Side-chain replacements in a minibinder against a MIP18 family-like protein

The target was a MIP18 family-like domain-containing protein from an unclassified Vulcanisaeta.

Target sequence: MIHENAKGDTNDEINFITNISNNDIIKKLIAIFRAINDPEIPINIYDLGLIYEVSLINNELRIKMTLTAVGCPYWNQIFDEMKKNIINALGNILNINNINIELIIDPPWTPIRMTKYGREMYKTLYGFDPAEQWLKERNEFEEEQEEI

Starting binder sequence: SEAVIRILEETLEKLEAIEVDLWDRYREAARAGSPETAELFAAFRHVHDWILLTRRRLRELRAAQ

Predicted starting complex, target first:
């Protein structure tokens, strides 16, 4: 789910749902997420579009996110690092006393959720735009399933 | 470019370490009949496929230099 700016195209659009309205806080959150890479793909979790929602409710910061590879045990270490970094940067400012990370498997992640910058990084690394490739494969699959 | 090659080489080294660890965990879980055995094998296969893809990409980039 994407939170778009009202004024024109930018590469830095907010791509998660949030009840936090302070832009400086949002920028700090994004910077923290951008410092954390996926265990398999050397691209950060924000630009991969893995963060679905960030909410502050009753001094608890709630993060709904997904993974590109379900079952990989290395995500626990990444979650602990993310929590520590958030507390260090924002704990006093937001009066956070708990951080809850909820793993969302449905809807499953697709490369359509990647930011424009994330797709450019992927194309530089691997030689193609993953969102364009995913759409092409989906369209071919749907055409193969059509009747008569 | 040399920068992309270096990034992928570092990624490959990390993935190879993860693959070894996942294989060891899978073997222990399989011996014990643990319920996570299937998930560990799927994670191993996923990482293995990424290793193959990364090696192929590195060969392509090095050949283009």
């Amino acid at each position: 789910m994407i939170h778009e700016n009202a004024k024109g195209d930018t590469n830095d659009e907010i791509n998660f749902i949030t009840n936090i309205s302070n832009n400086d806080i949002i920028k700090k959150l994004i910077a923290i997420f951008r410092a954390i890479n996926d265990p398999e793909i050397p691209i950060n979790i924000y630009d991969l579009g893995l963060i679905y929602e960030v909410s502050l409710i009753n001094n608890e910061l709630r993060i709904k996110m997904t993974l590109t590879a379900v079952g990989c045990p290395y995500w626990n270490q990444i979650f602990d690092e993310m929590k520590k970094n958030i507390i260090n940067a924002l704990g006093n400012i937001l009066n956070i006393n708990n951080i809850n990370i909820e793993l969302i498997i449905d809807p499953p992640w697709t490369p359509i959720r990647m930011t424009k910058y994330g797709r450019e990084m992927y194309k530089t690394l691997y030689g193609f735009d993953p969102a364009e490739q995913w759409l092409k494969e989906r369209n071919e699959f749907e055409e193969e399933q059509e009747e008569i | 470019s040399e920068a992309v090659i270096r990034i992928l080489e570092e990624t490959l080294e990390k993935l190879e370490a993860i693959e070894v660890d996942l294989w060891d965990r899978y073997r222990e879980a399989a011996r014990a009949g643990s319920p996570e055995t299937a998930e560990l094998f799927a994670a191993f296969r996923h990482v293995h496929d990424w290793i193959l893809l990364t090696r192929r990409r590195l060969r392509e980039l090095r050949a283009a230099q």

All structures and binding outcomes described here were computed, and none was tested by experiment.

1. The replacement I18R, in the binder's first helix, was predicted to improve binding. Isoleucine had rested against target Y74. Arginine kept that contact, added a backbone hydrogen bond to Y74, and reached target P39, packing against it and hydrogen bonding to its backbone. These gains apparently outweighed the loss of a hydrogen bond between binder H46 and target E40. The mutant became the parent sequence.

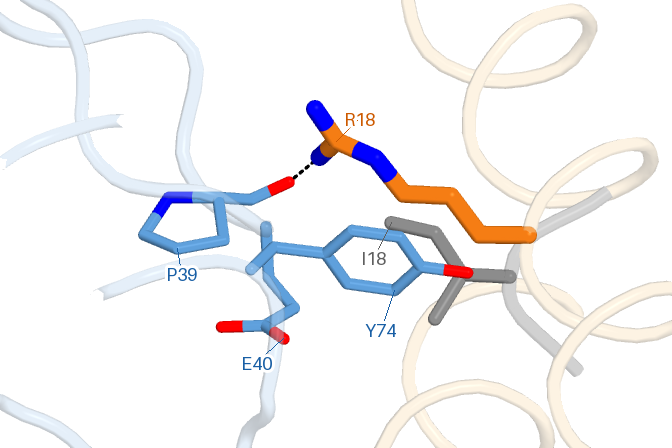
I18R near target P39, E40 and Y74, with the old side chain in gray, the new one in orange and target residues in blue. Each close-up shows one of several predicted models, with close polar atoms joined by dashes; the discussion ignores those that don't recur across predictions.

2. V4Y was strongly disfavored by the calculation. The valine, near the start of the first helix, had packed against target L125, whereas the mutant could not be placed reliably on the target. An aromatic ring may have been too large for this contact.

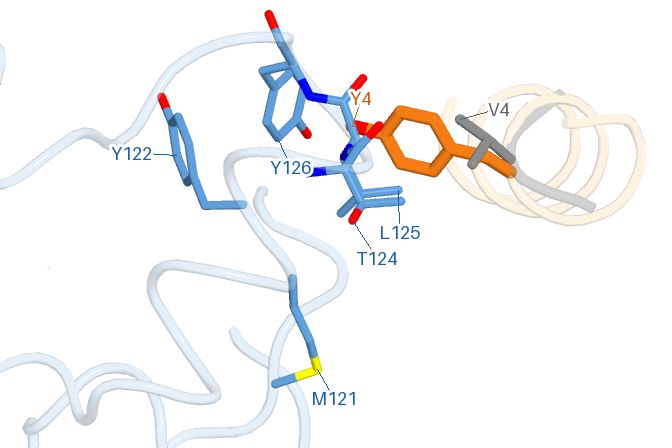
V4Y laid onto the parent's pose, near target M121, Y122, T124, L125 and Y126.

3. In the second helix, R57Y was predicted to impair binding severely. Arginine had hydrogen bonded to the backbone of target L125 and lain against Y126. No dependable complex emerged with tyrosine, whose rigid ring probably could not reproduce the reach and hydrogen bonding of arginine.

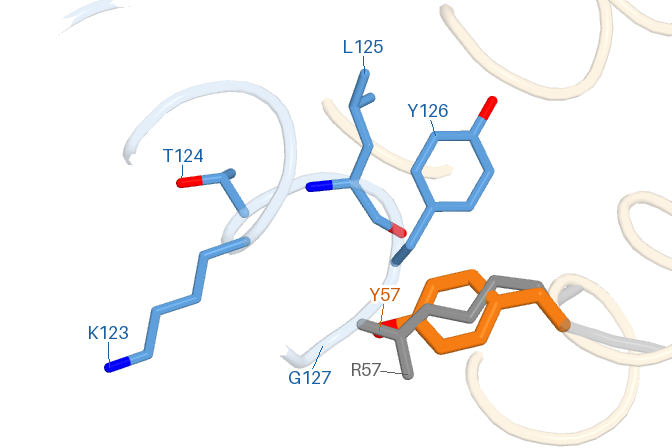
R57Y laid onto the parent's pose, beside target residues K123 to G127.

4. The calculation weighed heavily against L22Y. This first-helix leucine had packed on target P73 and Y74, and with tyrosine the binder's placement became uncertain. The ring and its hydroxyl may have fitted these residues less well than a compact nonpolar group.

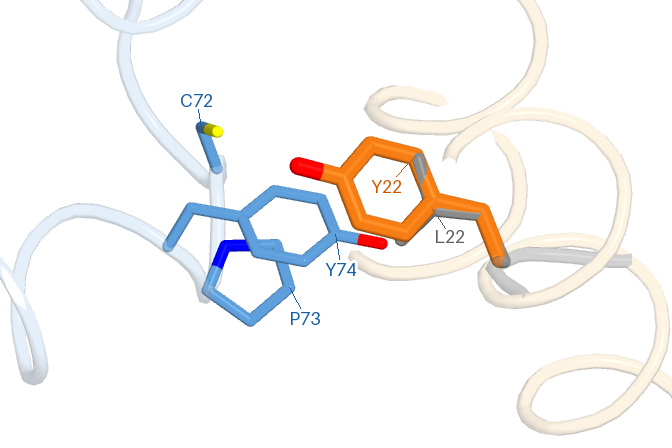
L22Y laid onto the parent's pose, near target C72, P73 and Y74.

5. A large loss of binding was predicted for L8S. From the first helix, leucine had contacted both L125 and Y126 of the target. The mutant had no well-defined binding mode, plausibly because a small polar serine could not supply the same hydrophobic fit.

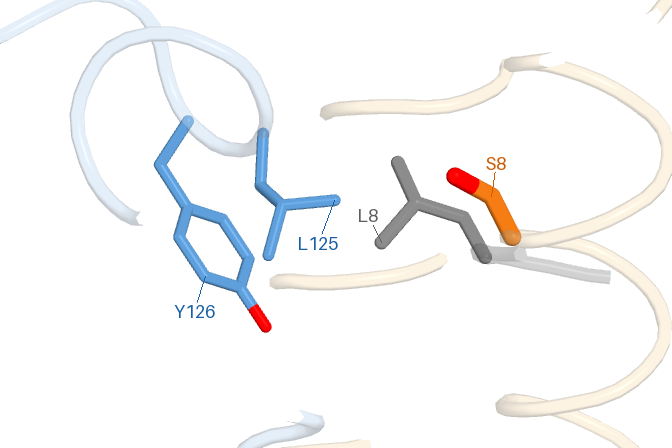
L8S laid onto the parent's pose, with target L125 and Y126.

6. L8F, at the same position, was also strongly disfavored. Phenylalanine preserved hydrophobicity, yet no credible pose replaced the packing of leucine on target L125 and Y126. Together with the serine mutant, this suggested that size and shape mattered here as well as nonpolar character.

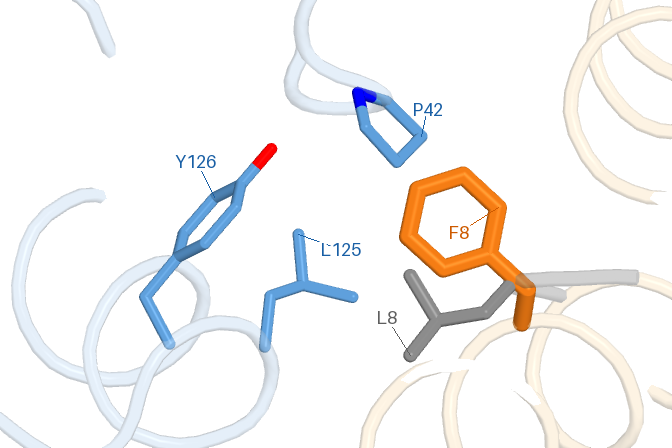
L8F with target P42, L125 and Y126.

7. R25A left predicted binding essentially unchanged. The first-helix arginine had only grazed target P73, and alanine made no lasting contact, while binder E39 came to rest against target G71. The long side chain appeared dispensable, but the parent sequence was retained.

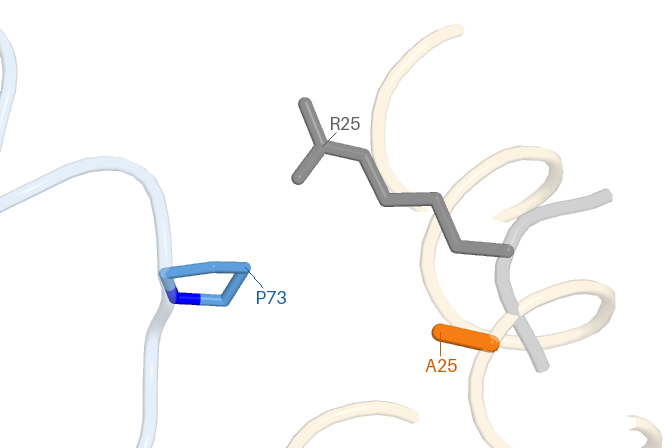
R25A beside target P73.

8. The calculation was indifferent to V47Y, in the second helix. Valine had made marginal contact with target E40, whereas tyrosine packed against E40, C72 and Y74. Binder R18 meanwhile lost its packing on target P39, which may have offset the gain. The replacement was not kept.

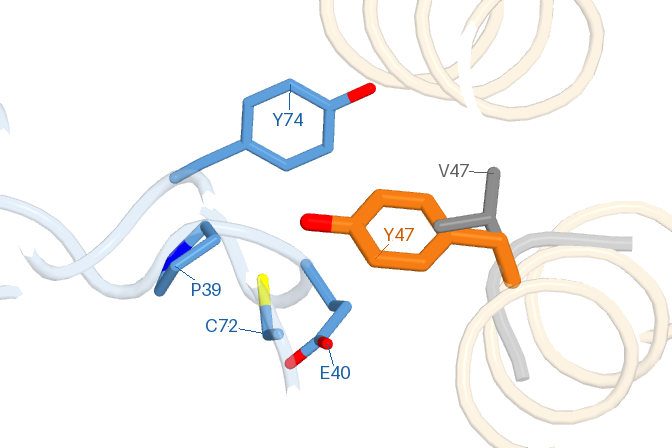
V47Y among target P39, E40, C72 and Y74.

9. A43N, also in the second helix, was neither favored nor disfavored. Alanine had lightly brushed target G71 and C72. Asparagine hydrogen bonded to the G71 backbone and packed on C72, and binder E39 also met G71. The contacts did not explain the lack of benefit, and alanine was retained.

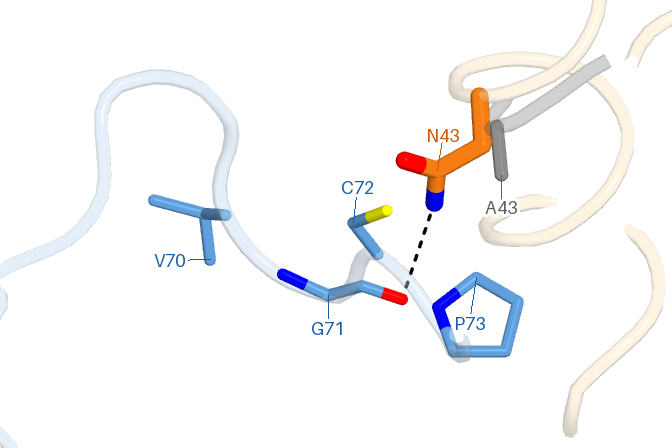
A43N beside target V70, G71, C72 and P73.

10. T11N was favored by the calculation. Threonine, in the first helix, had packed against target P42. Asparagine preserved this contact and added a hydrogen bond to the backbone of target E40, probably because its amide reached farther than the threonine hydroxyl. The mutant, carrying R18 and N11, became the parent sequence.

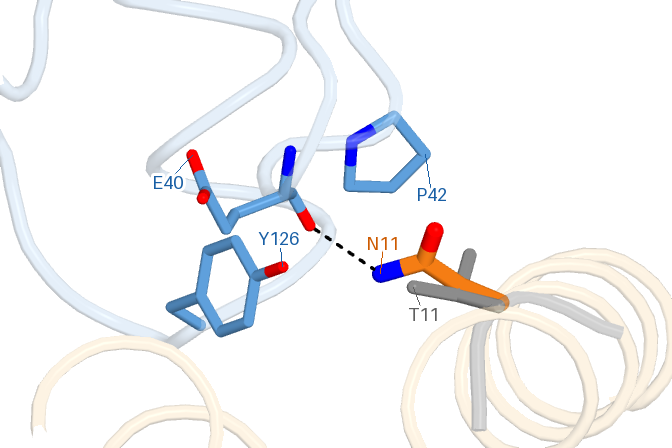
T11N with target E40, P42 and Y126.

11. Binding was predicted to improve with W50R, in the second helix. Tryptophan had lain against target E40, I41, Y122 and Y126. Arginine gave up the E40 contact, still packed on I41 and Y126, and hydrogen bonded to Y122. Its guanidinium group, which is both flat and polar, seemed to suit these tyrosines better than the indole had. R50 was carried into the parent sequence.

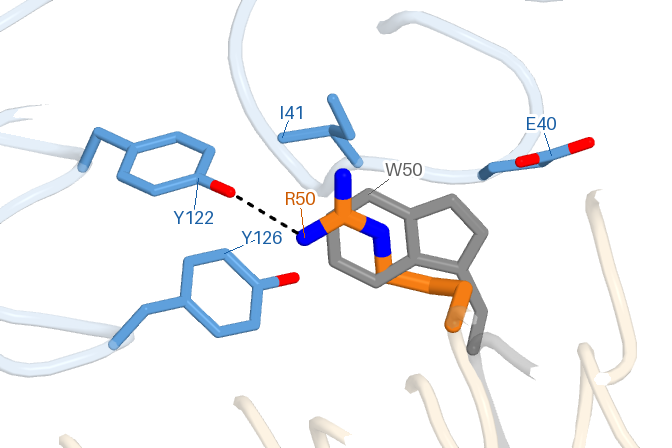
W50R among target E40, I41, Y122 and Y126.

12. L8F, now made in the updated parent sequence, was again predicted to impair binding severely. Leucine had still packed on target L125 and Y126, and the mutant again lacked a trustworthy pose. The replacements at binder positions 11 and 50 had evidently not made phenylalanine acceptable.

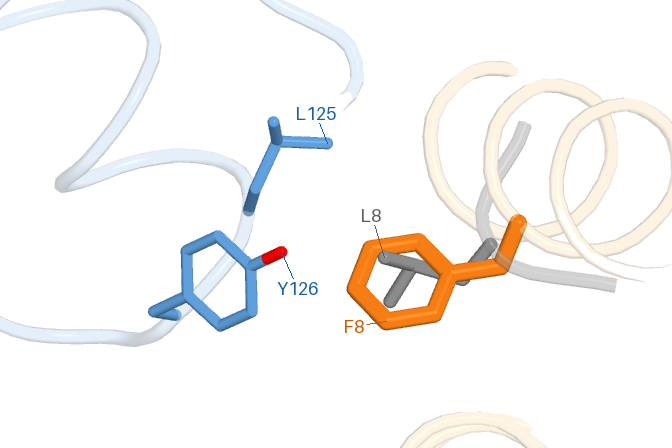
L8F with target L125 and Y126.

13. H46Y made no appreciable difference to predicted binding. In the parent sequence, this second-helix histidine packed on target E40 and A69 and hydrogen bonded to the T68 backbone and, once more, to E40. Tyrosine packed on E40, T68 and A69 and formed a hydrogen bond to T68, but none to E40. Binder R50 also exchanged packing on target Y126 for a hydrogen bond. The changes appeared to balance, and histidine was kept.

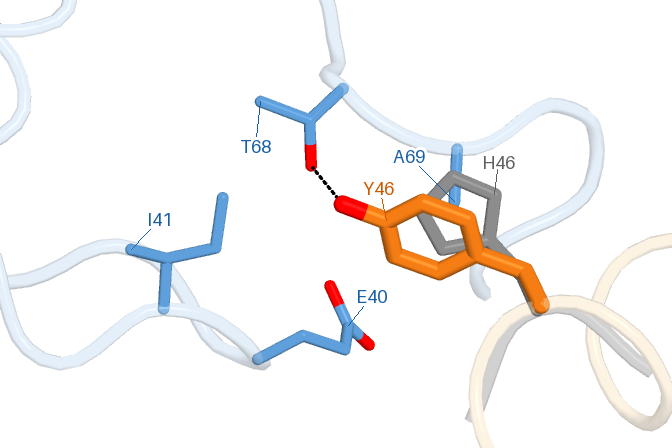
H46Y near target E40, I41, T68 and A69.

14. F44Y was neutral in the calculation and was not adopted. Neither residue at this second-helix position made sustained contact with the target, so the added hydroxyl presumably had no partner across the interface.

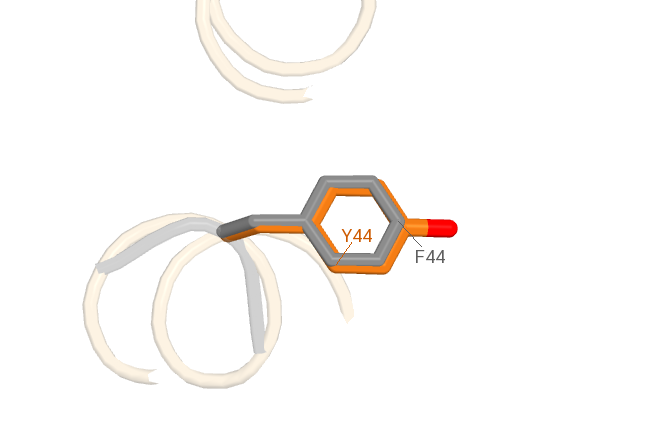
F44Y, with no target residue close enough to be drawn.

15. Predicted binding was likewise unaffected by E13R, in the first helix. Neither glutamate nor arginine engaged the target steadily, which probably explained why reversing the charge mattered so little. The parent sequence stood.

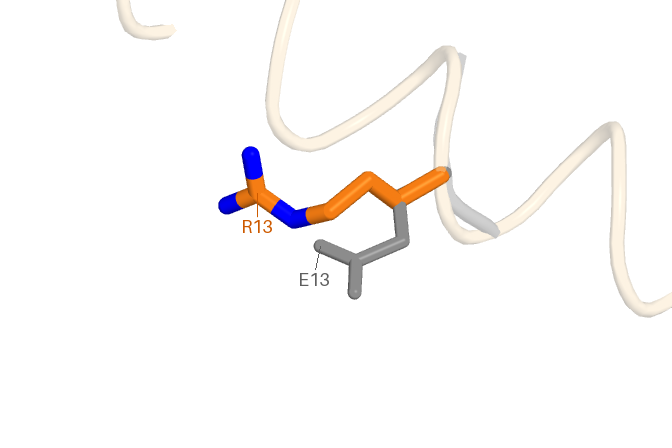
E13R, with no target residue near enough to be shown.

16. R50K was predicted to impair binding. Lysine kept the positive charge and the contact with target I41, but lost the packing on Y126 and the hydrogen bond to Y122. The advantage of arginine therefore seemed to lie in the shape and reach of its guanidinium group rather than in charge alone, and R50 was retained.

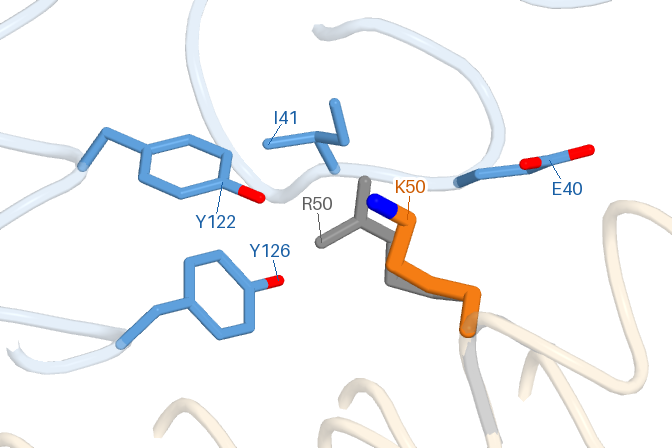
R50K among target E40, I41, Y122 and Y126.

17. With V47T, the calculation showed no clear preference. Valine had packed on target E40, whereas the similarly sized threonine hydrogen bonded to it, including through a backbone atom. As with tyrosine at this position, new contacts brought no advantage, suggesting a tolerant site. Valine was kept.

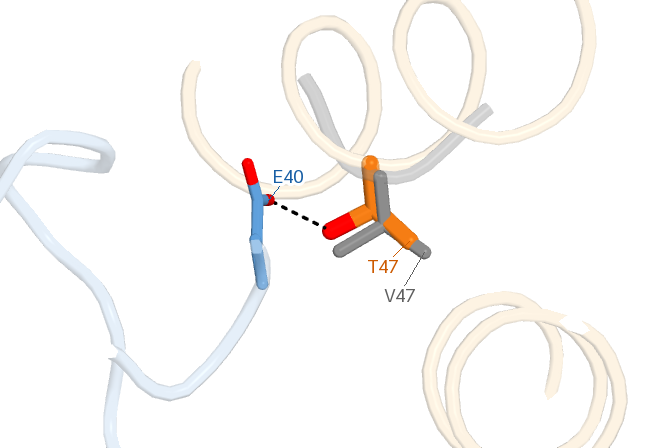
V47T beside target E40.

The best design combined I18R, T11N and W50R. It had a confidently modelled interface and was predicted to bind far better than the starting binder.

Final binder sequence: SEAVIRILEENLEKLEAREVDLWDRYREAARAGSPETAELFAAFRHVHDRILLTRRRLRELRAAQ

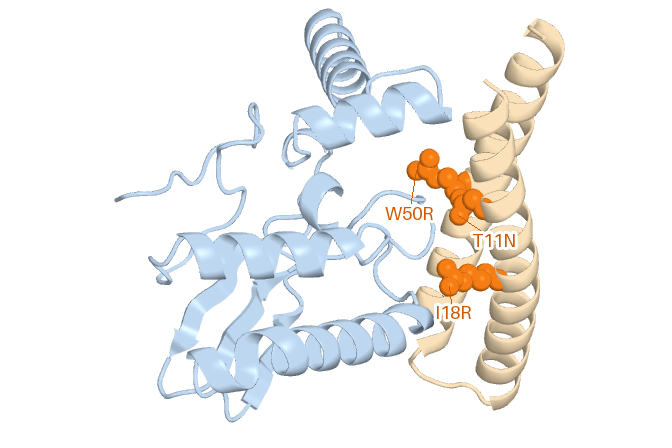
The final complex, with the target in pale blue, the binder in pale orange and the side chains that differ from the start as orange spheres.

The predictions favored a binder that combined closely fitting aliphatic side chains with polar groups able to reach particular partners. Binder V4 and L8 covered the target's L125 and Y126 patch, supported by I7 and L53, while binder L22 met target P73 and Y74. The favored polar residues were asparagine at binder position 11, bonded to the backbone of target E40, and arginine at 18, 50 and 57. These arginines respectively engaged the target's P39 backbone, Y122, and the backbone of T124 and L125, and each also packed against a target tyrosine.

The calculations argued against tyrosine at binder positions 4, 22 and 57, serine or phenylalanine at 8, and lysine at 50. They were indifferent to the replacements tried at 13, 25, 43, 44, 46 and 47, even where these added contacts. For this target, the predictions favored leaving the aliphatic contacts at 4, 8 and 22 intact and adding hydrogen bonds to the P39 and E40 backbone and to Y122, using side chains that also maintained packing.